Q: The target is bacterial elongation factor Tu: MLRGTKREEVERGQVLAKPGSITPHTHFTGEVYVLSKEEGGRHTPFFNNYRPQFYFRTTDVTGAIELPKDKEMVMPGDNVTITVKLIAPIAMEEGLRFAIREGGRTVGAGVVSKIIE

The starting nanobody, numbered sequentially along the chain: QVQLVESGGGSVQAGGSLRLSCVASGDTLSVDEYGWFRQAPGKEREGVAALDTAGGSTYYADSVKGRFTVSLDNAKNTVYLQMNSLKPEDTALYYCAALVFGFDSSGRLRPKRYWGQGTQVTVSA

The two are predicted to dock like this:
Amino acid sequence: MLRGTKREEVERGQVLAKPGSITPHTHFTGEVYVLSKEEGGRHTPFFNNYRPQFYFRTTDVTGAIELPKDKEMVMPGDNVTITVKLIAPIAMEEGLRFAIREGGRTVGAGVVSKIIE
Amino acid sequence: QVQLVESGGGSVQAGGSLRLSCVASGDTLSVDEYGWFRQAPGKEREGVAALDTAGGSTYYADSVKGRFTVSLDNAKNTVYLQMNSLKPEDTALYYCAALVFGFDSSGRLRPKRYWGQGTQVTVSA
């Protein structure tokens, strides 16, 4: 049981993933922390259809963010669930960590929570 | 906890080169990404270059691509920024940064970025 590091299925530097589920996908939900300005993140909020780079292991790919229905914008410093549609498929599984990047820096970090396909 | 100390800043004429160094200490094995940011007077701090520690891949702001190179010497825990073909608009206080992917008490991803104090780069026309 991984609860020794609290109740997470994700441990320091590790992602716990289901066996045999790593296949190419373009459409998923992620649980994301958006870095604050002071943390080196964005200086302004982002909105539906924000199109940053998503970094998985060694590959950047552009994706469009869809916010939850009742959320108009995301502020730096927020935790948020997002839906992402990538422009190209990436091998992924639930629990895979990713970075969100914008021009020369990481502005957010997340974990794939559900693959939509 | 990661401590970062930058050096190598200075004044240079346009077209010149400069190499910045950043010595990392503390829990450096936890660092997932080293990066360089800069802040010019009256402007907001911006990302310049970054290096992923796992695979060594690098990425750059469009304004510096082809001119700047970020690198890491693991043996010395030192991050470098080689700056070539410098322009007056590169004048800024340059910061080294280290990003650690951590978790909060509820188990959610909570990245943390550690900062150096900065080193000044001045490019004269």

A: All structures and binding changes described here come from computation, and none has been observed experimentally.

Q: What comes of changing the binder's aspartate 52 to tyrosine? This CDR2 residue rests against the target's Tyr55.

A: The substitution is predicted to diminish binding, so the starting design remains the reference, the best so far. Tyr52 touches the target's Tyr55 and Ala99, but the binder shifts. Its Phe101 gains a backbone hydrogen bond to the target's Arg97, while its Glu33 loses a salt bridge to the target's Arg101 and its Phe37 and Glu44 lose some packing. The larger ring probably cannot fit without displacing the binder.

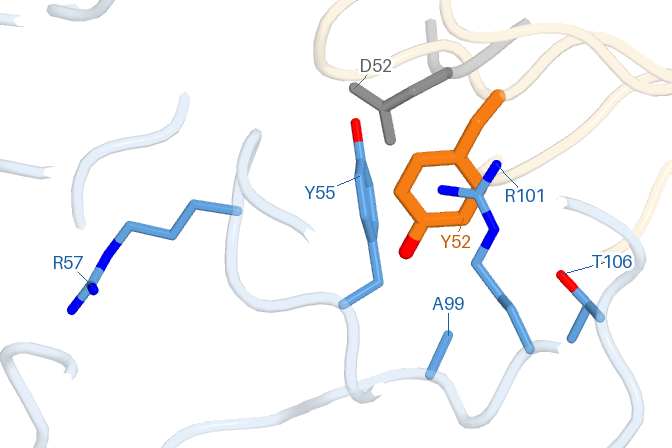
Aspartate 52 to tyrosine near the target's Tyr55 and Ala99, with the old side chain gray, the new one orange and target residues blue. Each close-up shows one of several predicted models, with close polar atoms joined by dashes; only those that persist from model to model count as bonds in the text.

Q: In CDR1, Glu33 forms that salt bridge and hydrogen-bonds to the target's Thr106. What about glutamate 33 to asparagine?

A: The modelled interface deteriorates sharply, and no reliable binding arrangement emerges. Asparagine is shorter and uncharged, so it may be unable to reach these partners as glutamate does.

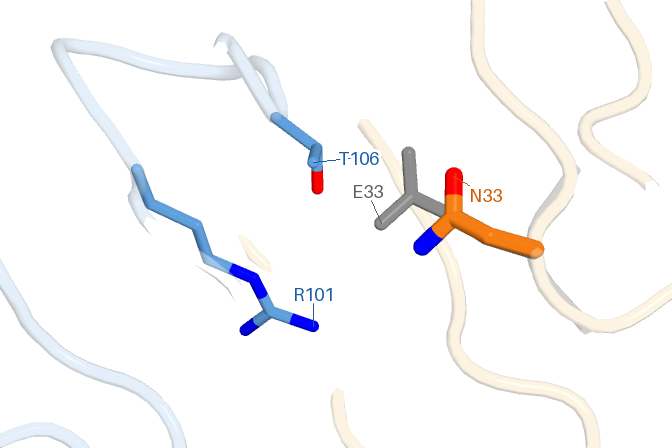
Glutamate 33 to asparagine, overlaid on the earlier pose beside the target's Arg101 and Thr106.

Q: Phe101 in CDR3 lies against the target's Arg97 and Ala109. How does phenylalanine 101 to glutamate fare?

A: It is predicted to boost binding, and this variant becomes the reference. Glu101 gives up the Ala109 contact but stays against Arg97 and forms a salt bridge with it. Pairing with that positive charge seems worth more than the ring's packing.

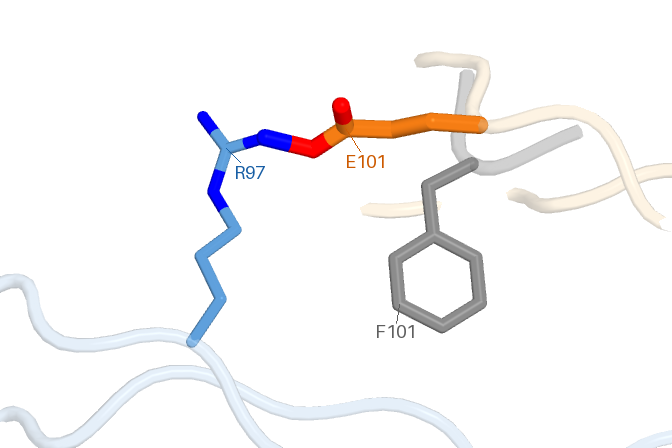
Phenylalanine 101 to glutamate beside the target's Arg97, with the old binder overlaid on the new pose.

Q: In this reference, the binder's Glu33 retains its hydrogen bond to the target's Thr106. What does glutamate 33 to proline do?

A: The predicted effect is strongly negative, with the binder's placement uncertain. Proline's side chain cannot form that bond, and its ring may also distort the local backbone.

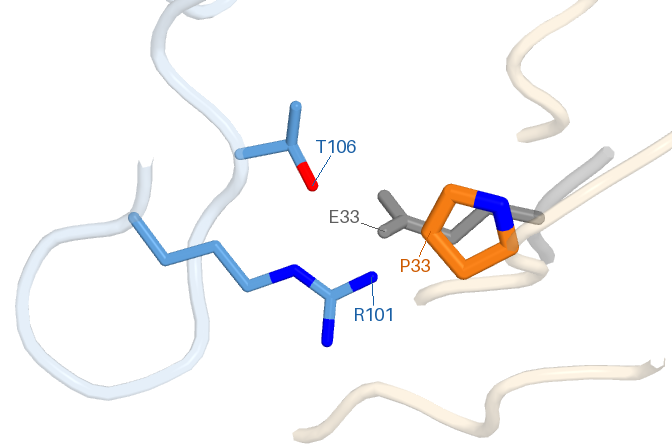
Glutamate 33 to proline, with the target's Arg101 and Thr106.

Q: Arg113 in CDR3 hydrogen-bonds to the backbone of the target's Glu39 and Thr106, and leans on Glu39. What follows from arginine 113 to glycine?

A: This is predicted to diminish binding greatly, and the complex cannot be modelled with confidence. Removing the side chain presumably removes an anchor linking separate stretches of the target.

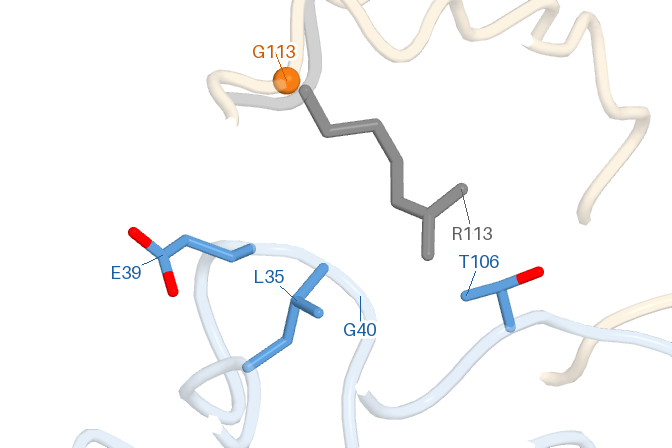
Arginine 113 to glycine, overlaid on the earlier pose near the target's Glu39 and Thr106.

Q: Phe103 in CDR3 only grazes the target's Arg97. What about phenylalanine 103 to isoleucine?

A: The modelled interface deteriorates. Ile103 makes no lasting contact with the target, although the binder's Arg113 gains a hydrogen bond to the backbone of the target's Gly40. A flat ring may suit this spot beside an arginine, but so faint a contact explains little.

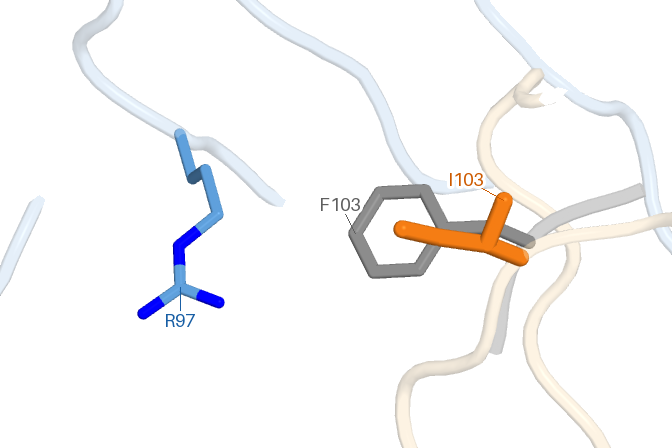
Phenylalanine 103 to isoleucine, with the target's Arg97.

Q: Leu99 in CDR3 sits against the target's Thr106. How does leucine 99 to isoleucine turn out?

A: The predicted effect is large and negative, and no dependable pose is found. Isoleucine is the same size but branches nearer the backbone, suggesting that exact shape matters here.

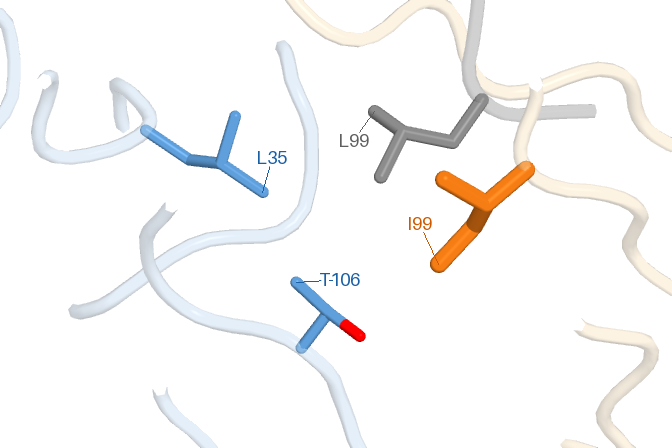
Leucine 99 to isoleucine, with the target's Leu35 and Thr106.

Q: Arg110 in CDR3 lies along the target's Tyr33, hydrogen-bonds to it and forms a salt bridge with the target's Glu39. What happens with arginine 110 to tryptophan?

A: The modelled interface deteriorates severely, leaving the binding geometry in doubt. Tryptophan could in principle stack on a tyrosine, but it has no positive charge to offer Glu39.

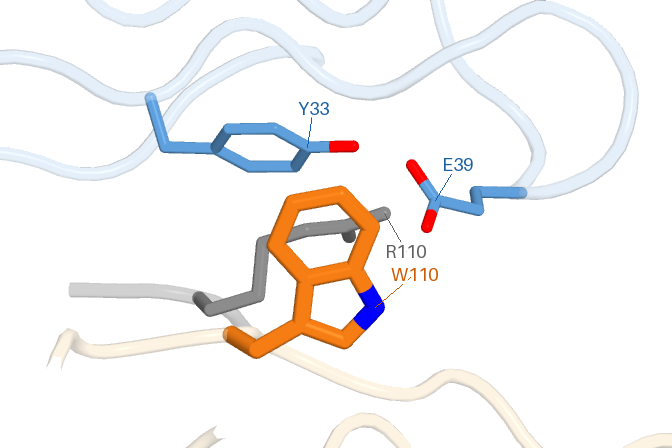
Arginine 110 to tryptophan, overlaid on the earlier pose beside the target's Tyr33 and Glu39.

Q: And arginine 110 to isoleucine, facing the same target residues?

A: It too is predicted to diminish binding greatly, without a trustworthy pose. A hydrocarbon side chain supplies neither the hydrogen bond nor the salt bridge, which is the likely cost.

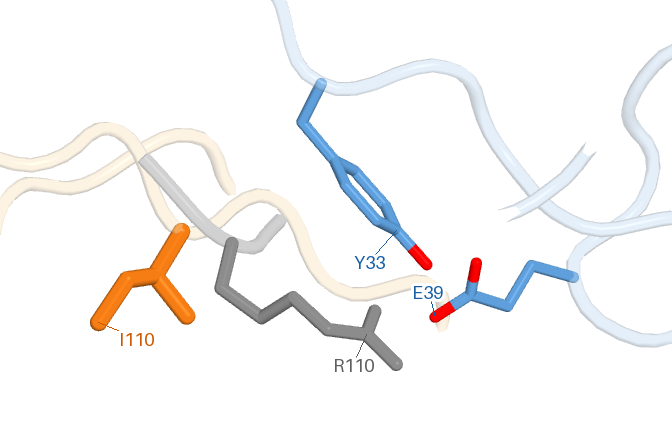
Arginine 110 to isoleucine, with the target's Tyr33 and Glu39.

Q: What about arginine 110 to leucine?

A: Again the predicted effect is strongly negative, and the binder has no clear placement. Moving the branch point apparently does not make up for the missing polar tip.

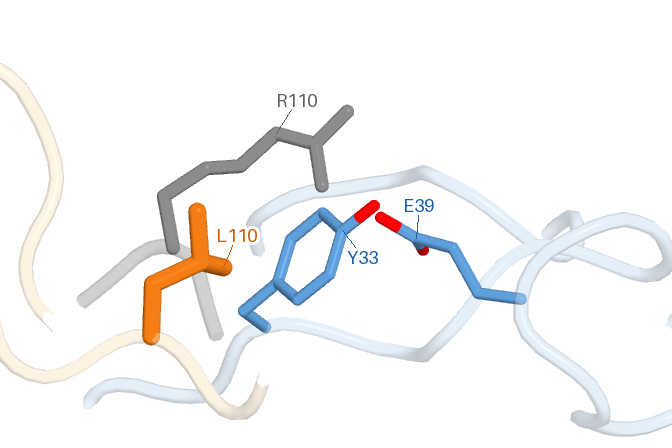
Arginine 110 to leucine, with the target's Tyr33 and Glu39.

Q: Back at the binder's Phe103, which brushes the target's Arg97, what does phenylalanine 103 to tyrosine do?

A: Predicted binding is essentially unchanged, so the reference keeps phenylalanine. Tyr103 hydrogen-bonds to Arg97, but a bond at an exposed edge may merely replace one with water. Retaining the ring could be why it fares better than isoleucine.

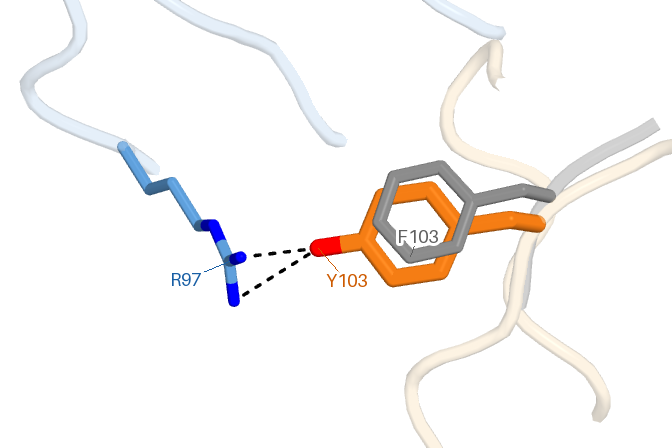
Phenylalanine 103 to tyrosine, with the target's Arg97.

Q: Tyr59 in CDR2 rests on the target's Arg101 and Gly104. How does tyrosine 59 to asparagine fare?

A: The modelled interface improves, and the new reference carries both Glu101 and Asn59. Asn59 leaves the target's Arg101 but stays against Gly104 and hydrogen-bonds to its backbone. Elsewhere, the binder's Arg45 gains a backbone hydrogen bond to the target's His43, while its Ser57 loses a hydrogen bond to the target's Tyr55. A small amide plausibly suits the accessible backbone of this glycine loop.

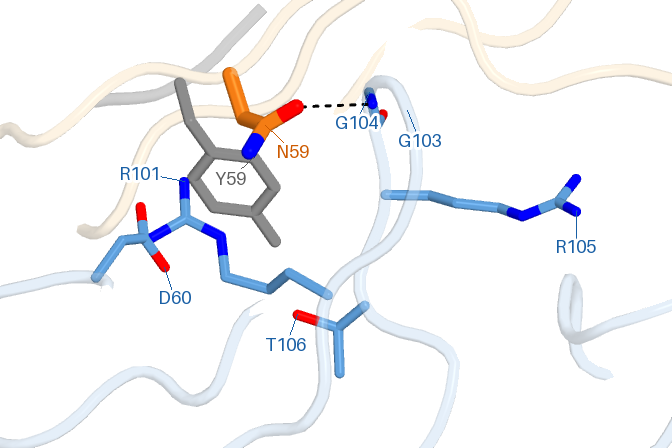
Tyrosine 59 to asparagine, with the target's Arg101, Gly103 and Gly104.

Q: The binder's Arg113 still holds the backbone of the target's Glu39 and Thr106. What comes of arginine 113 to serine?

A: A large negative effect is predicted, and the pose is uncertain. Serine can donate a hydrogen bond, but is probably far too short to span these partners.

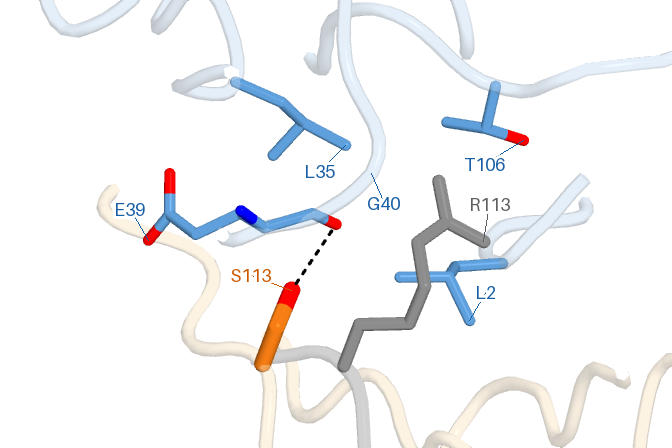
Arginine 113 to serine, with the target's Glu39, Gly40 and Thr106.

Q: The binder's Arg110 still engages the target's Tyr33 and Glu39. What does arginine 110 to leucine do with Asn59 present?

A: It is predicted to diminish binding, though less drastically than before. This time a pose emerges, with Leu110 against Tyr33 but without the hydrogen bond or salt bridge. Packing alone appears insufficient.

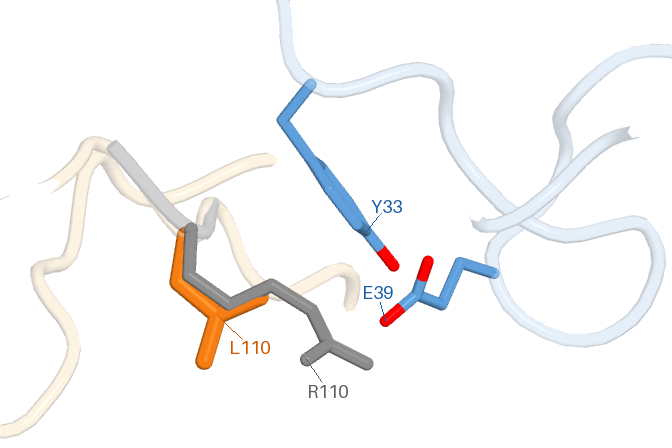
Arginine 110 to leucine, with the target's Tyr33 and Glu39.

Q: Arg108 in CDR3 lies against the target's Asn79. What about arginine 108 to threonine?

A: The modelled interface deteriorates markedly. Thr108 scarcely reaches Asn79, while the binder's Asn59 picks up contact with the target's Arg101. Lost reach may contribute, but these contacts do not account for so large a change.

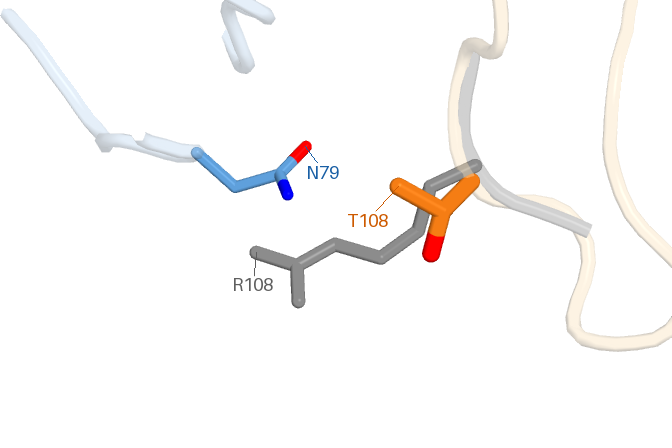
Arginine 108 to threonine, with the target's Asn79.

Q: Returning to the binder's Leu99, against the target's Thr106, what happens with leucine 99 to phenylalanine?

A: The predicted effect is strongly negative. Phe99 touches the target's Arg3 and Leu35 as well as Thr106, and the binder's Asn59 meets the target's Arg101, but the binder's Arg45 loses its backbone bond to the target's His43. Taken with isoleucine, this suggests a space fitted to leucine, where extra contact does not mean a better fit.

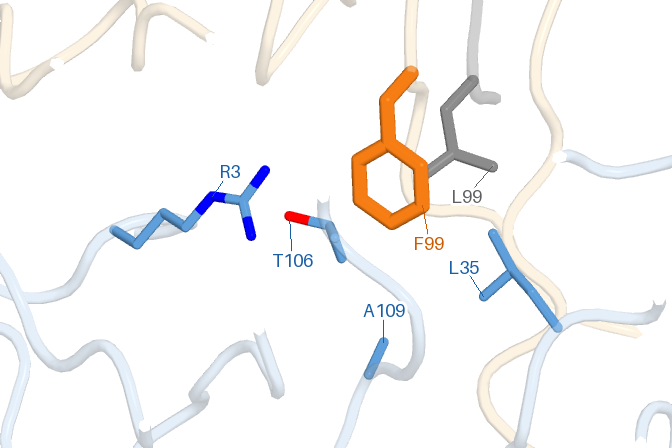
Leucine 99 to phenylalanine, with the target's Arg3, Leu35 and Thr106.

Q: How does arginine 113 to lysine fare, where the binder meets the backbone of the target's Glu39 and Thr106?

A: Lysine is predicted to diminish binding greatly, with no convincing pose. It preserves the charge, so the site probably depends on arginine's longer reach and broad guanidinium group, which can donate hydrogen bonds in several directions.

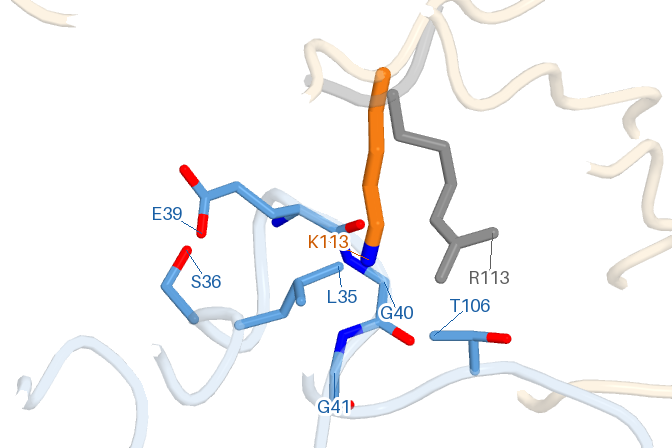
Arginine 113 to lysine, overlaid on the earlier pose near the target's Glu39 and Thr106.

Q: And arginine 108 to phenylalanine, where the binder touches the target's Asn79?

A: The modelled interface deteriorates, though less than with threonine. Phe108 has no persistent target contact, while the binder's Glu44 gains a hydrogen bond to the target's His43. Both replacements largely lose Asn79, hinting that a long, flexible side chain is useful here.

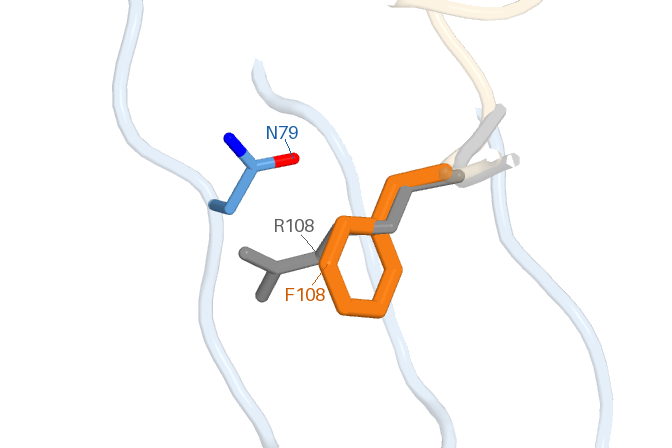
Arginine 108 to phenylalanine, with the target's Asn79.

Q: Which design is best overall?

A: The one combining phenylalanine 101 to glutamate with tyrosine 59 to asparagine. It is predicted to bind far better than the start, with moderate confidence in the modelled interface.

Its sequence is: QVQLVESGGGSVQAGGSLRLSCVASGDTLSVDEYGWFRQAPGKEREGVAALDTAGGSTNYADSVKGRFTVSLDNAKNTVYLQMNSLKPEDTALYYCAALVEGFDSSGRLRPKRYWGQGTQVTVSA

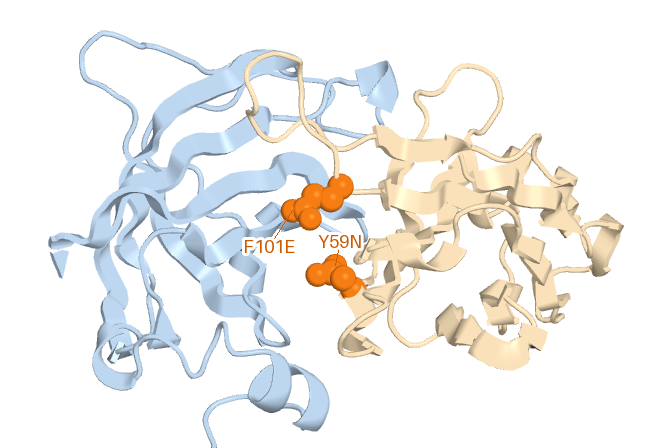
The final complex, with the target pale blue, the binder pale orange and the substituted side chains as orange spheres.

Q: What does this target want from a binder?

A: The predictions favor closely matched polar groups. The binder's Arg113 holds the backbone of the target's Glu39 and Thr106, and its Arg110 engages the target's Tyr33 and Glu39. Around the target's Thr106, they favor glutamate at binder position 33 and leucine at 99. The gains come from an acid at 101, facing the target's Arg97, and a small amide at 59, facing the backbone of the target's Gly104.

Arginine is also preferred at binder position 108, and an aromatic ring at 103. The binder's Leu109 and Pro111, and framework residues Phe37, Glu44, Arg45 and Trp115, make further contacts whose importance is untested.

The predictions argue against bulkier rings at binder positions 52 and 99, hydrophobic replacements at 110, and assuming that similar residues are interchangeable, as with isoleucine at 99 or lysine at 113.